# Nanobody replacements against the ATP synthase epsilon chain

The target is the ATP synthase epsilon chain from Actinomycetes.

Target sequence: MAALHVELVSAERQVWAGGASRLSVRTVEGELGVMPGHEPLLAVLADGEVRITATEGESLTAVVSGGFVSVDHDRAVVVAEDVDVQGAAGSASR

Starting nanobody, numbered sequentially along the chain: QLQLVESGGGLVQAGGSMRLSCAASGFTLSLWVGWHRQAPGKQRELVAKIVLGRTSYDDSVKGRFTISRDNTKNTVYLQMNSLKVEDTAVYYCAAVSLEGGRVYWYWGQGTQVTVSS

All structures and binding effects here are computed predictions, not experimental measurements.

## Trial 1

The binder's W32 rests against target F68 and E81, and its L98 grazes F68 and S70. Its W105 contacts target S10, A11 and V79, hydrogen-bonding to the S10 backbone. What happens with W32F, L98H and W105P together?

Prediction: The variant is a far poorer predicted binder and cannot be placed reliably on the target. No single replacement can be blamed, and the starting design stays.

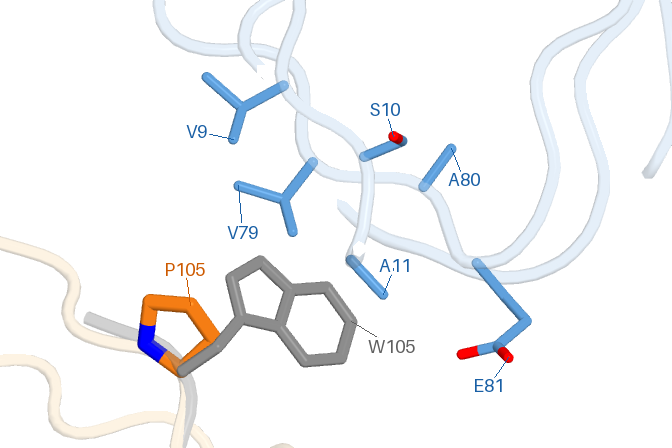
W105P overlaid on the earlier pose, with the old side chain gray, the new one orange and target residues, including S10, A11 and V79, blue. Here and below, any dashes link polar atoms that lie close in one sampled model; the description keeps to bonds found in a majority of the models.

## Trial 2

What does W105L alone do to the CDR3 position that meets target S10, A11 and V79?

Prediction: It is predicted to diminish binding greatly and is dropped. Again the pose is uncertain. Leucine is hydrophobic too, but probably cannot cover the surface that tryptophan's broad ring does.

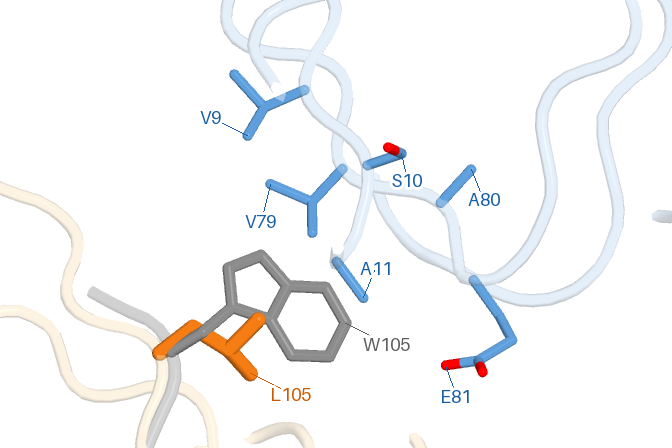
W105L overlaid on the earlier pose, beside target S10, A11 and V79.

## Trial 3

In CDR3, G101 only brushes target E7 and V77. How does G101E fare?

Prediction: Predicted binding is about the same, so glycine stays. E101 hydrogen-bonds to target R75 through backbone, while binder V103 loses contact with target V79. The two changes may offset each other.

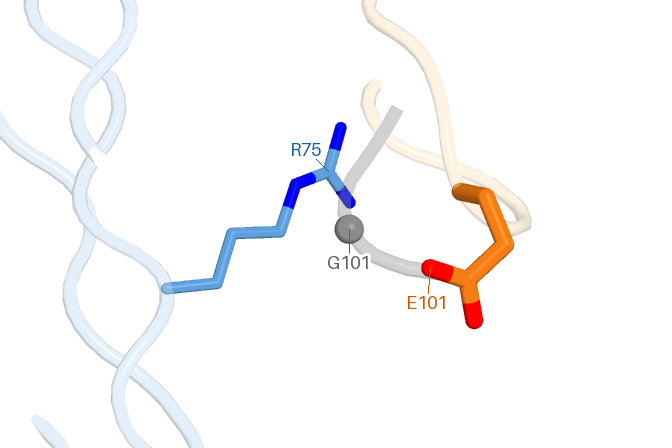
G101E near target R75, with the old binder overlaid on the new pose.

## Trial 4

K49, in CDR2, makes faint contact with target G66. What follows when K49E reverses its charge?

Prediction: This is a poorer predicted binder, and lysine stays. No dependable pose emerges, so the reason is tentative: glutamate may be repelled by the target's nearby E81.

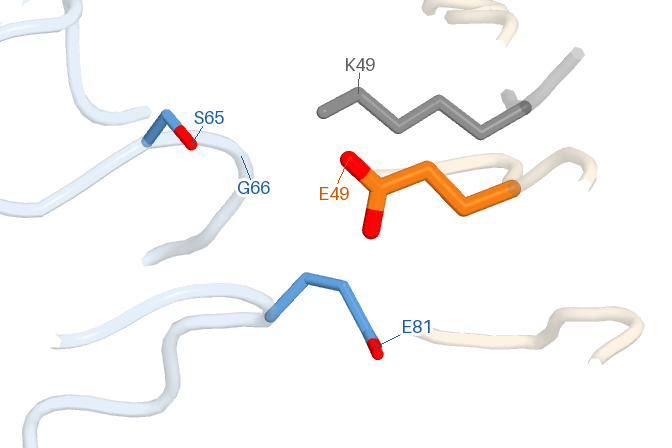
K49E with target S65, G66 and E81.

## Trial 5

V103 in CDR3 sits against the target's strand residues V9, V77 and V79. What is the effect of V103A?

Prediction: It is predicted to boost binding and gives the best design so far. Alanine only skims target E7, V77 and V79, and binder R102 comes close to the like-charged target R75. These contacts do not explain the gain, though a smaller side chain may let the loop settle more easily.

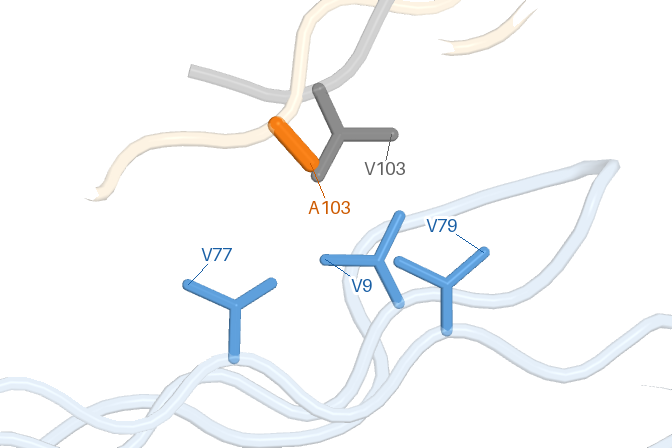
V103A with target V9, V77 and V79.

## Trial 6

In CDR1, W32 lies against target F68 and E81. How does W32Y compare?

Prediction: The variant is a better predicted binder, and Y32 is carried forward. Tyrosine keeps both contacts and adds a hydrogen bond to E81, while binder R102 is no longer close to target R75. A ring tipped with a hydroxyl plausibly suits this pairing of aromatic and acidic neighbours.

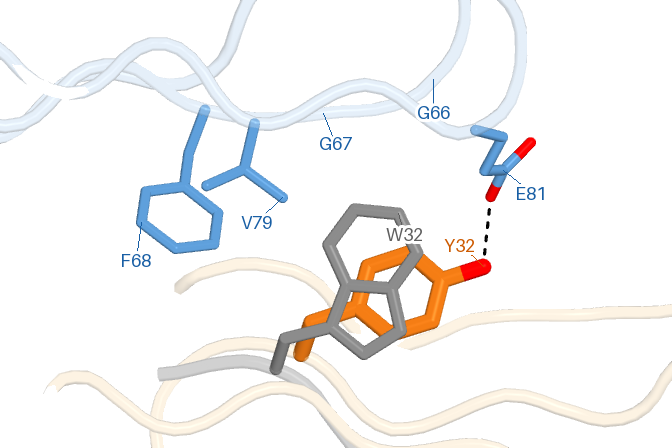
W32Y among target residues including F68 and E81.

## Trial 7

The binder's L31 touches target L42 and F68, its R102 forms a salt bridge with target E7, and its Y104 has no lasting target contact. What do L31N, R102S and Y104A do together?

Prediction: They are predicted to boost binding, and all three join the best design so far. N31 retains the F68 contact, S102 hydrogen-bonds to E7, and binder A103 now meets target V9. A slimmer CDR3 may fit this strand better, but the individual effects cannot be separated.

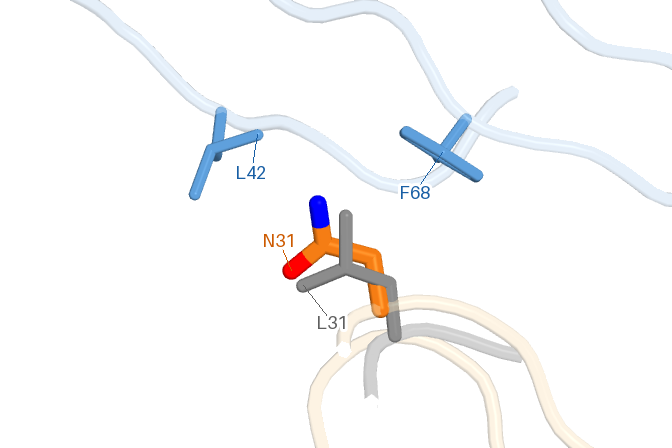
L31N with target L42 and F68.

## Trial 8

L52 in CDR2 nestles against target L42, A43, V44 and F68. What comes of L52S?

Prediction: Predicted binding diminishes sharply, so leucine stays. Serine reaches only L42, which binder N31 now also touches. A small polar side chain probably leaves much of this hydrophobic patch uncovered.

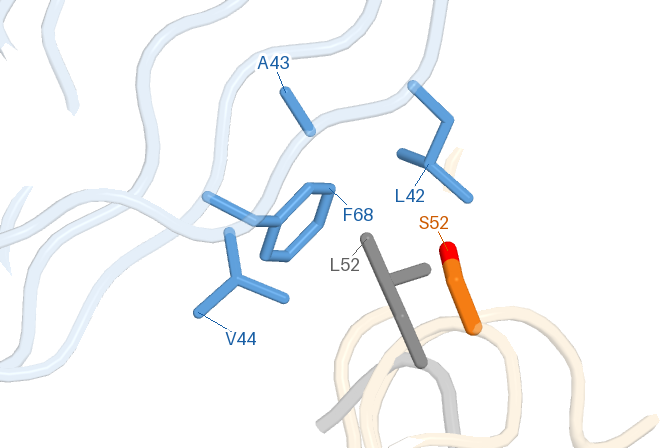
L52S with target L42, A43, V44 and F68.

## Trial 9

In the best design so far, G101 has a backbone hydrogen bond to target R75. What does G101Y change?

Prediction: It makes a poorer predicted binder and is set aside. Tyrosine contacts target D72 and R75 and hydrogen-bonds to H73, and binder R54 gains contact with target V28. The backbone bond disappears, however, and may be worth more than these additions.

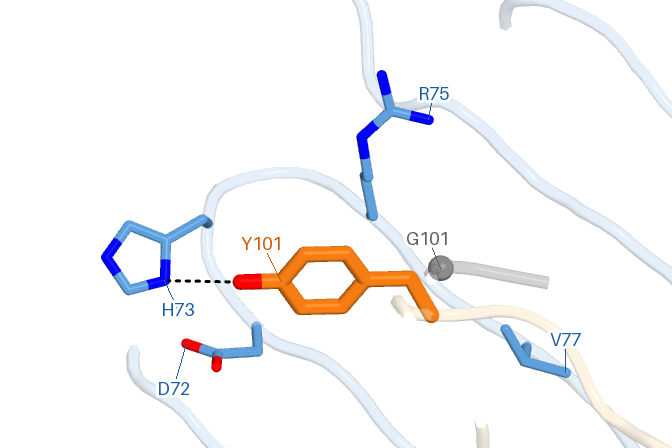
G101Y with target D72, H73, R75 and V77.

## Trial 10

How does L52H fare where the binder's leucine spans target L42, A43, V44 and F68?

Prediction: Histidine is predicted to diminish binding and is not kept. It holds only the L42 contact, although binder N31 and R54 pick up target L42 and V28, respectively. Its polar ring seems ill matched to this nonpolar surface.

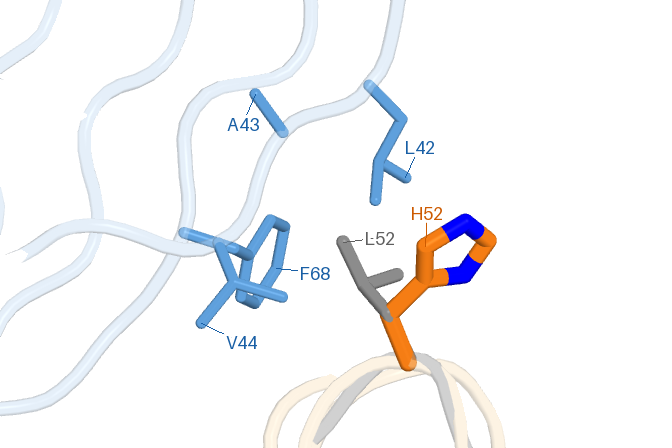
L52H with target L42, A43, V44 and F68.

## Trial 11

The binder's A103 touches target V9 and has a backbone hydrogen bond to E7. What happens with A103M?

Prediction: The result is a much poorer predicted binder, so alanine remains. Methionine contacts target R13 instead, and both position 103 and binder S102 lose their bonds to E7. The long side chain probably displaces the loop, consistent with alanine also outperforming valine.

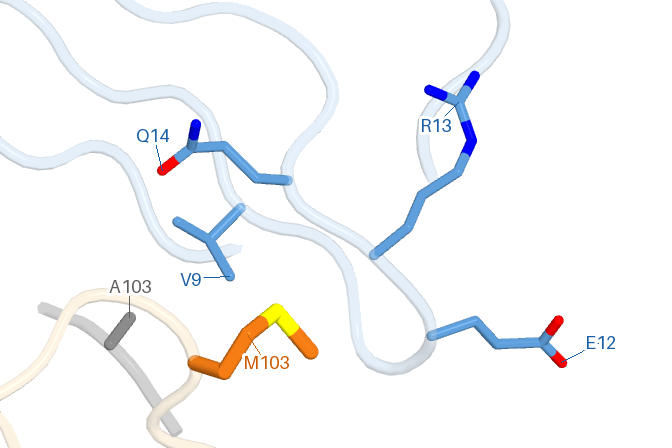
A103M near target V9, E12, R13 and Q14, with the old binder overlaid on the new pose.

## Trial 12

L52Y offers a large aromatic ring to target L42, A43, V44 and F68, the partners of the binder's leucine. What is the outcome?

Prediction: Predicted binding drops steeply, and leucine is retained. Like serine and histidine, tyrosine touches only L42, and a new contact between binder W107 and target A11 does not compensate. Leucine's branched, nonpolar shape appears to matter.

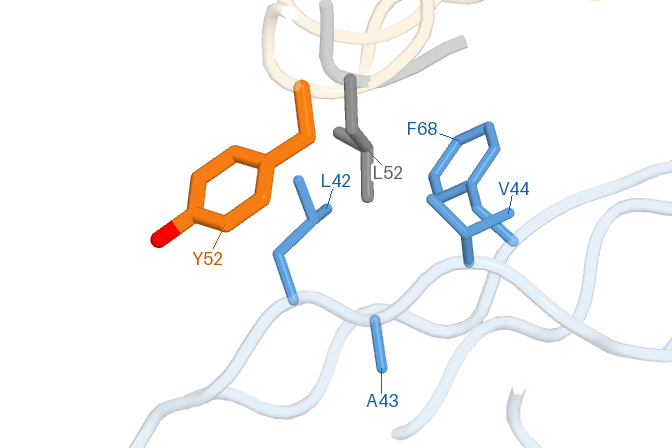
L52Y with target L42, A43, V44 and F68.

## Trial 13

V96 in CDR3 leans on target F68 and V79. What does V96A do?

Prediction: There is little change in predicted binding, and valine stays. Alanine makes only glancing contact with both residues, suggesting that close packing here contributes little.

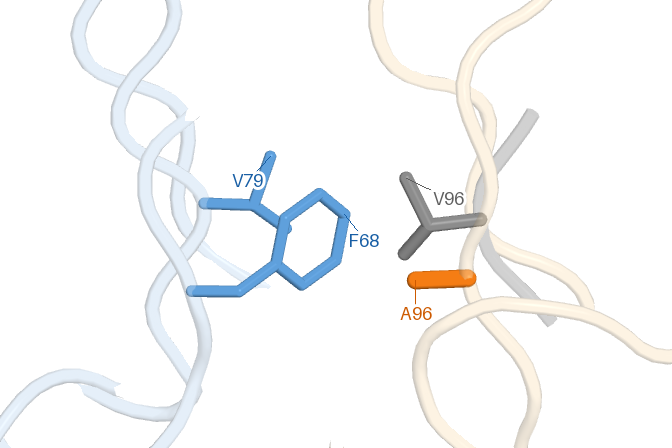
V96A with target F68 and V79.

## Trial 14

The binder's N31, Y32 and L98 all touch target F68. Y32 also hydrogen-bonds to target E81, and L98 contacts target V77. How do N31Y, Y32W and L98V fare together?

Prediction: The combination is a poorer predicted binder and is discarded. Y31 adds target L42 and W32 bonds to E81, but V98 loses V77. Binder L52 and A103 also lose target F68 and V9, respectively. Larger CDR1 rings may shift the fit, though the shorter V98 could equally be responsible.

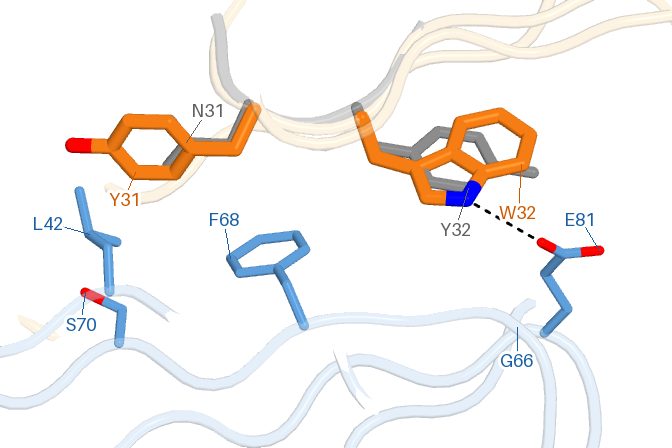
Y32W and N31Y among target residues including L42, F68 and E81.

## Trial 15

R54 in CDR2 now has only marginal contact with target V28 and V44. What follows from R54L?

Prediction: Predicted binding is essentially unchanged, so arginine stays. Leucine settles against V44, but that contact seems to add little.

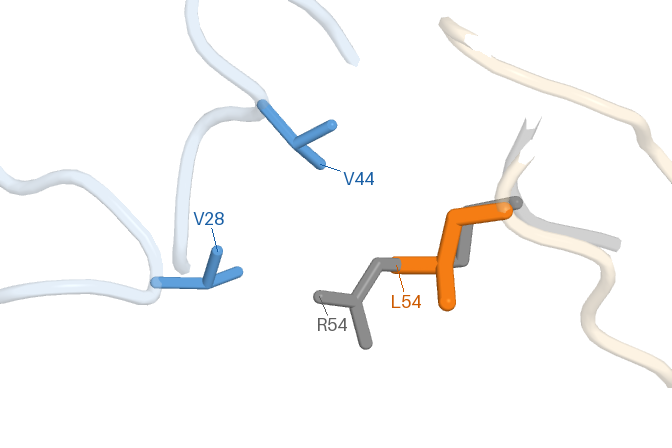
R54L with target V28 and V44.

## Trial 16

The binder's Y32 contacts target F68 and E81, hydrogen-bonding to the latter. What happens when Y32F removes its hydroxyl?

Prediction: The replacement is predicted to diminish binding severely and is rejected. The ring keeps both contacts, but the hydrogen bond goes, as does a salt bridge from binder K49 to E81. Binder H36 gains a bond to E81 without making up the loss. The hydroxyl likely helps organize the polar contacts around this carboxylate.

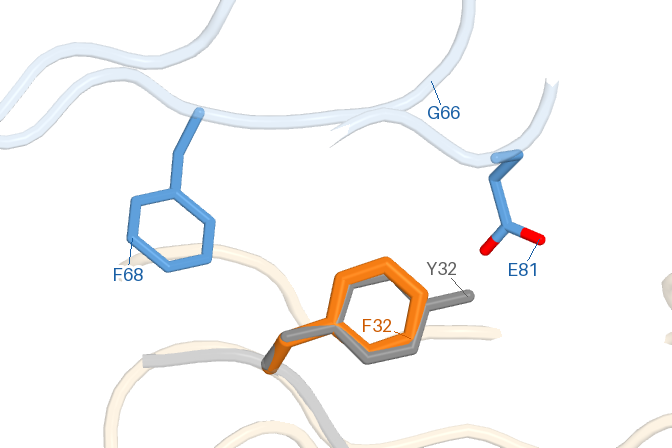
Y32F with target G66, F68 and E81.

## Trial 17

V51 in CDR2 rests on target F68. What is the effect of V51Q?

Prediction: Glutamine gives a far poorer predicted binder, and valine stays. Q51 touches target G67 and F68 and hydrogen-bonds to the G67 backbone, but binder Y32 and V96 both lose F68. The longer polar side chain probably disrupts the cluster around that ring.

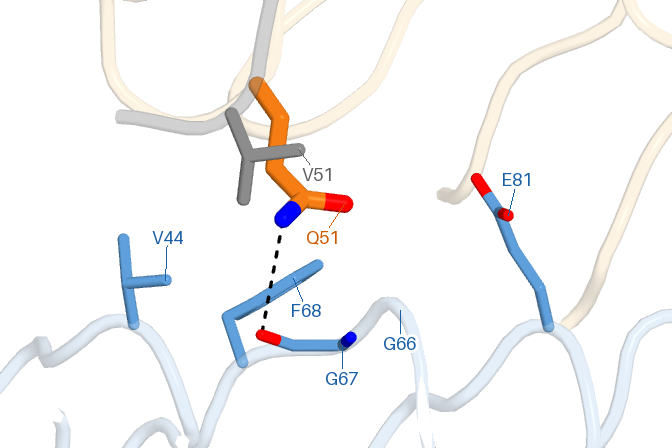
V51Q among target residues including G67 and F68.

## The final design and what the predictions favor

The overall best design comes from trial 7 and carries L31N, W32Y, R102S, V103A and Y104A. It is a far better predicted binder than the start, with moderate confidence in its modelled interface.

Final sequence: QLQLVESGGGLVQAGGSMRLSCAASGFTLSNYVGWHRQAPGKQRELVAKIVLGRTSYDDSVKGRFTISRDNTKNTVYLQMNSLKVEDTAVYYCAAVSLEGGSAAWYWGQGTQVTVSS

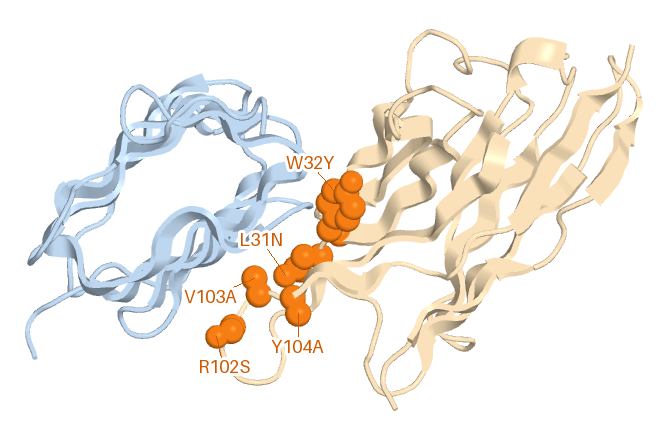
The final complex, with the target pale blue, the binder pale orange and side chains that differ from the start as orange spheres.

The predictions favor a nonpolar cluster around target F68, with binder V51 against the ring and L52 extending across target L42, A43 and V44. Beside it, target E81 is best served by a hydroxyl-bearing ring at binder position 32 and a positive charge at 49.

In CDR3, they favor tryptophan at 105, covering target S10, A11 and V79, and a small residue at 103. The compact G101, S102 and A103 stretch hydrogen-bonds to target R75 and E7, largely through backbone. Binder positions 54 and 96 tolerate the replacements tried.

The changes to avoid in the binder are polar or aromatic residues at 52, glutamine at 51, an acid at 49, loss of the hydroxyl at 32, a smaller residue at 105, and bulk such as tyrosine at 101 or methionine at 103. In these predictions, a new hydrogen bond is a poor trade when it unsettles the packing around target F68.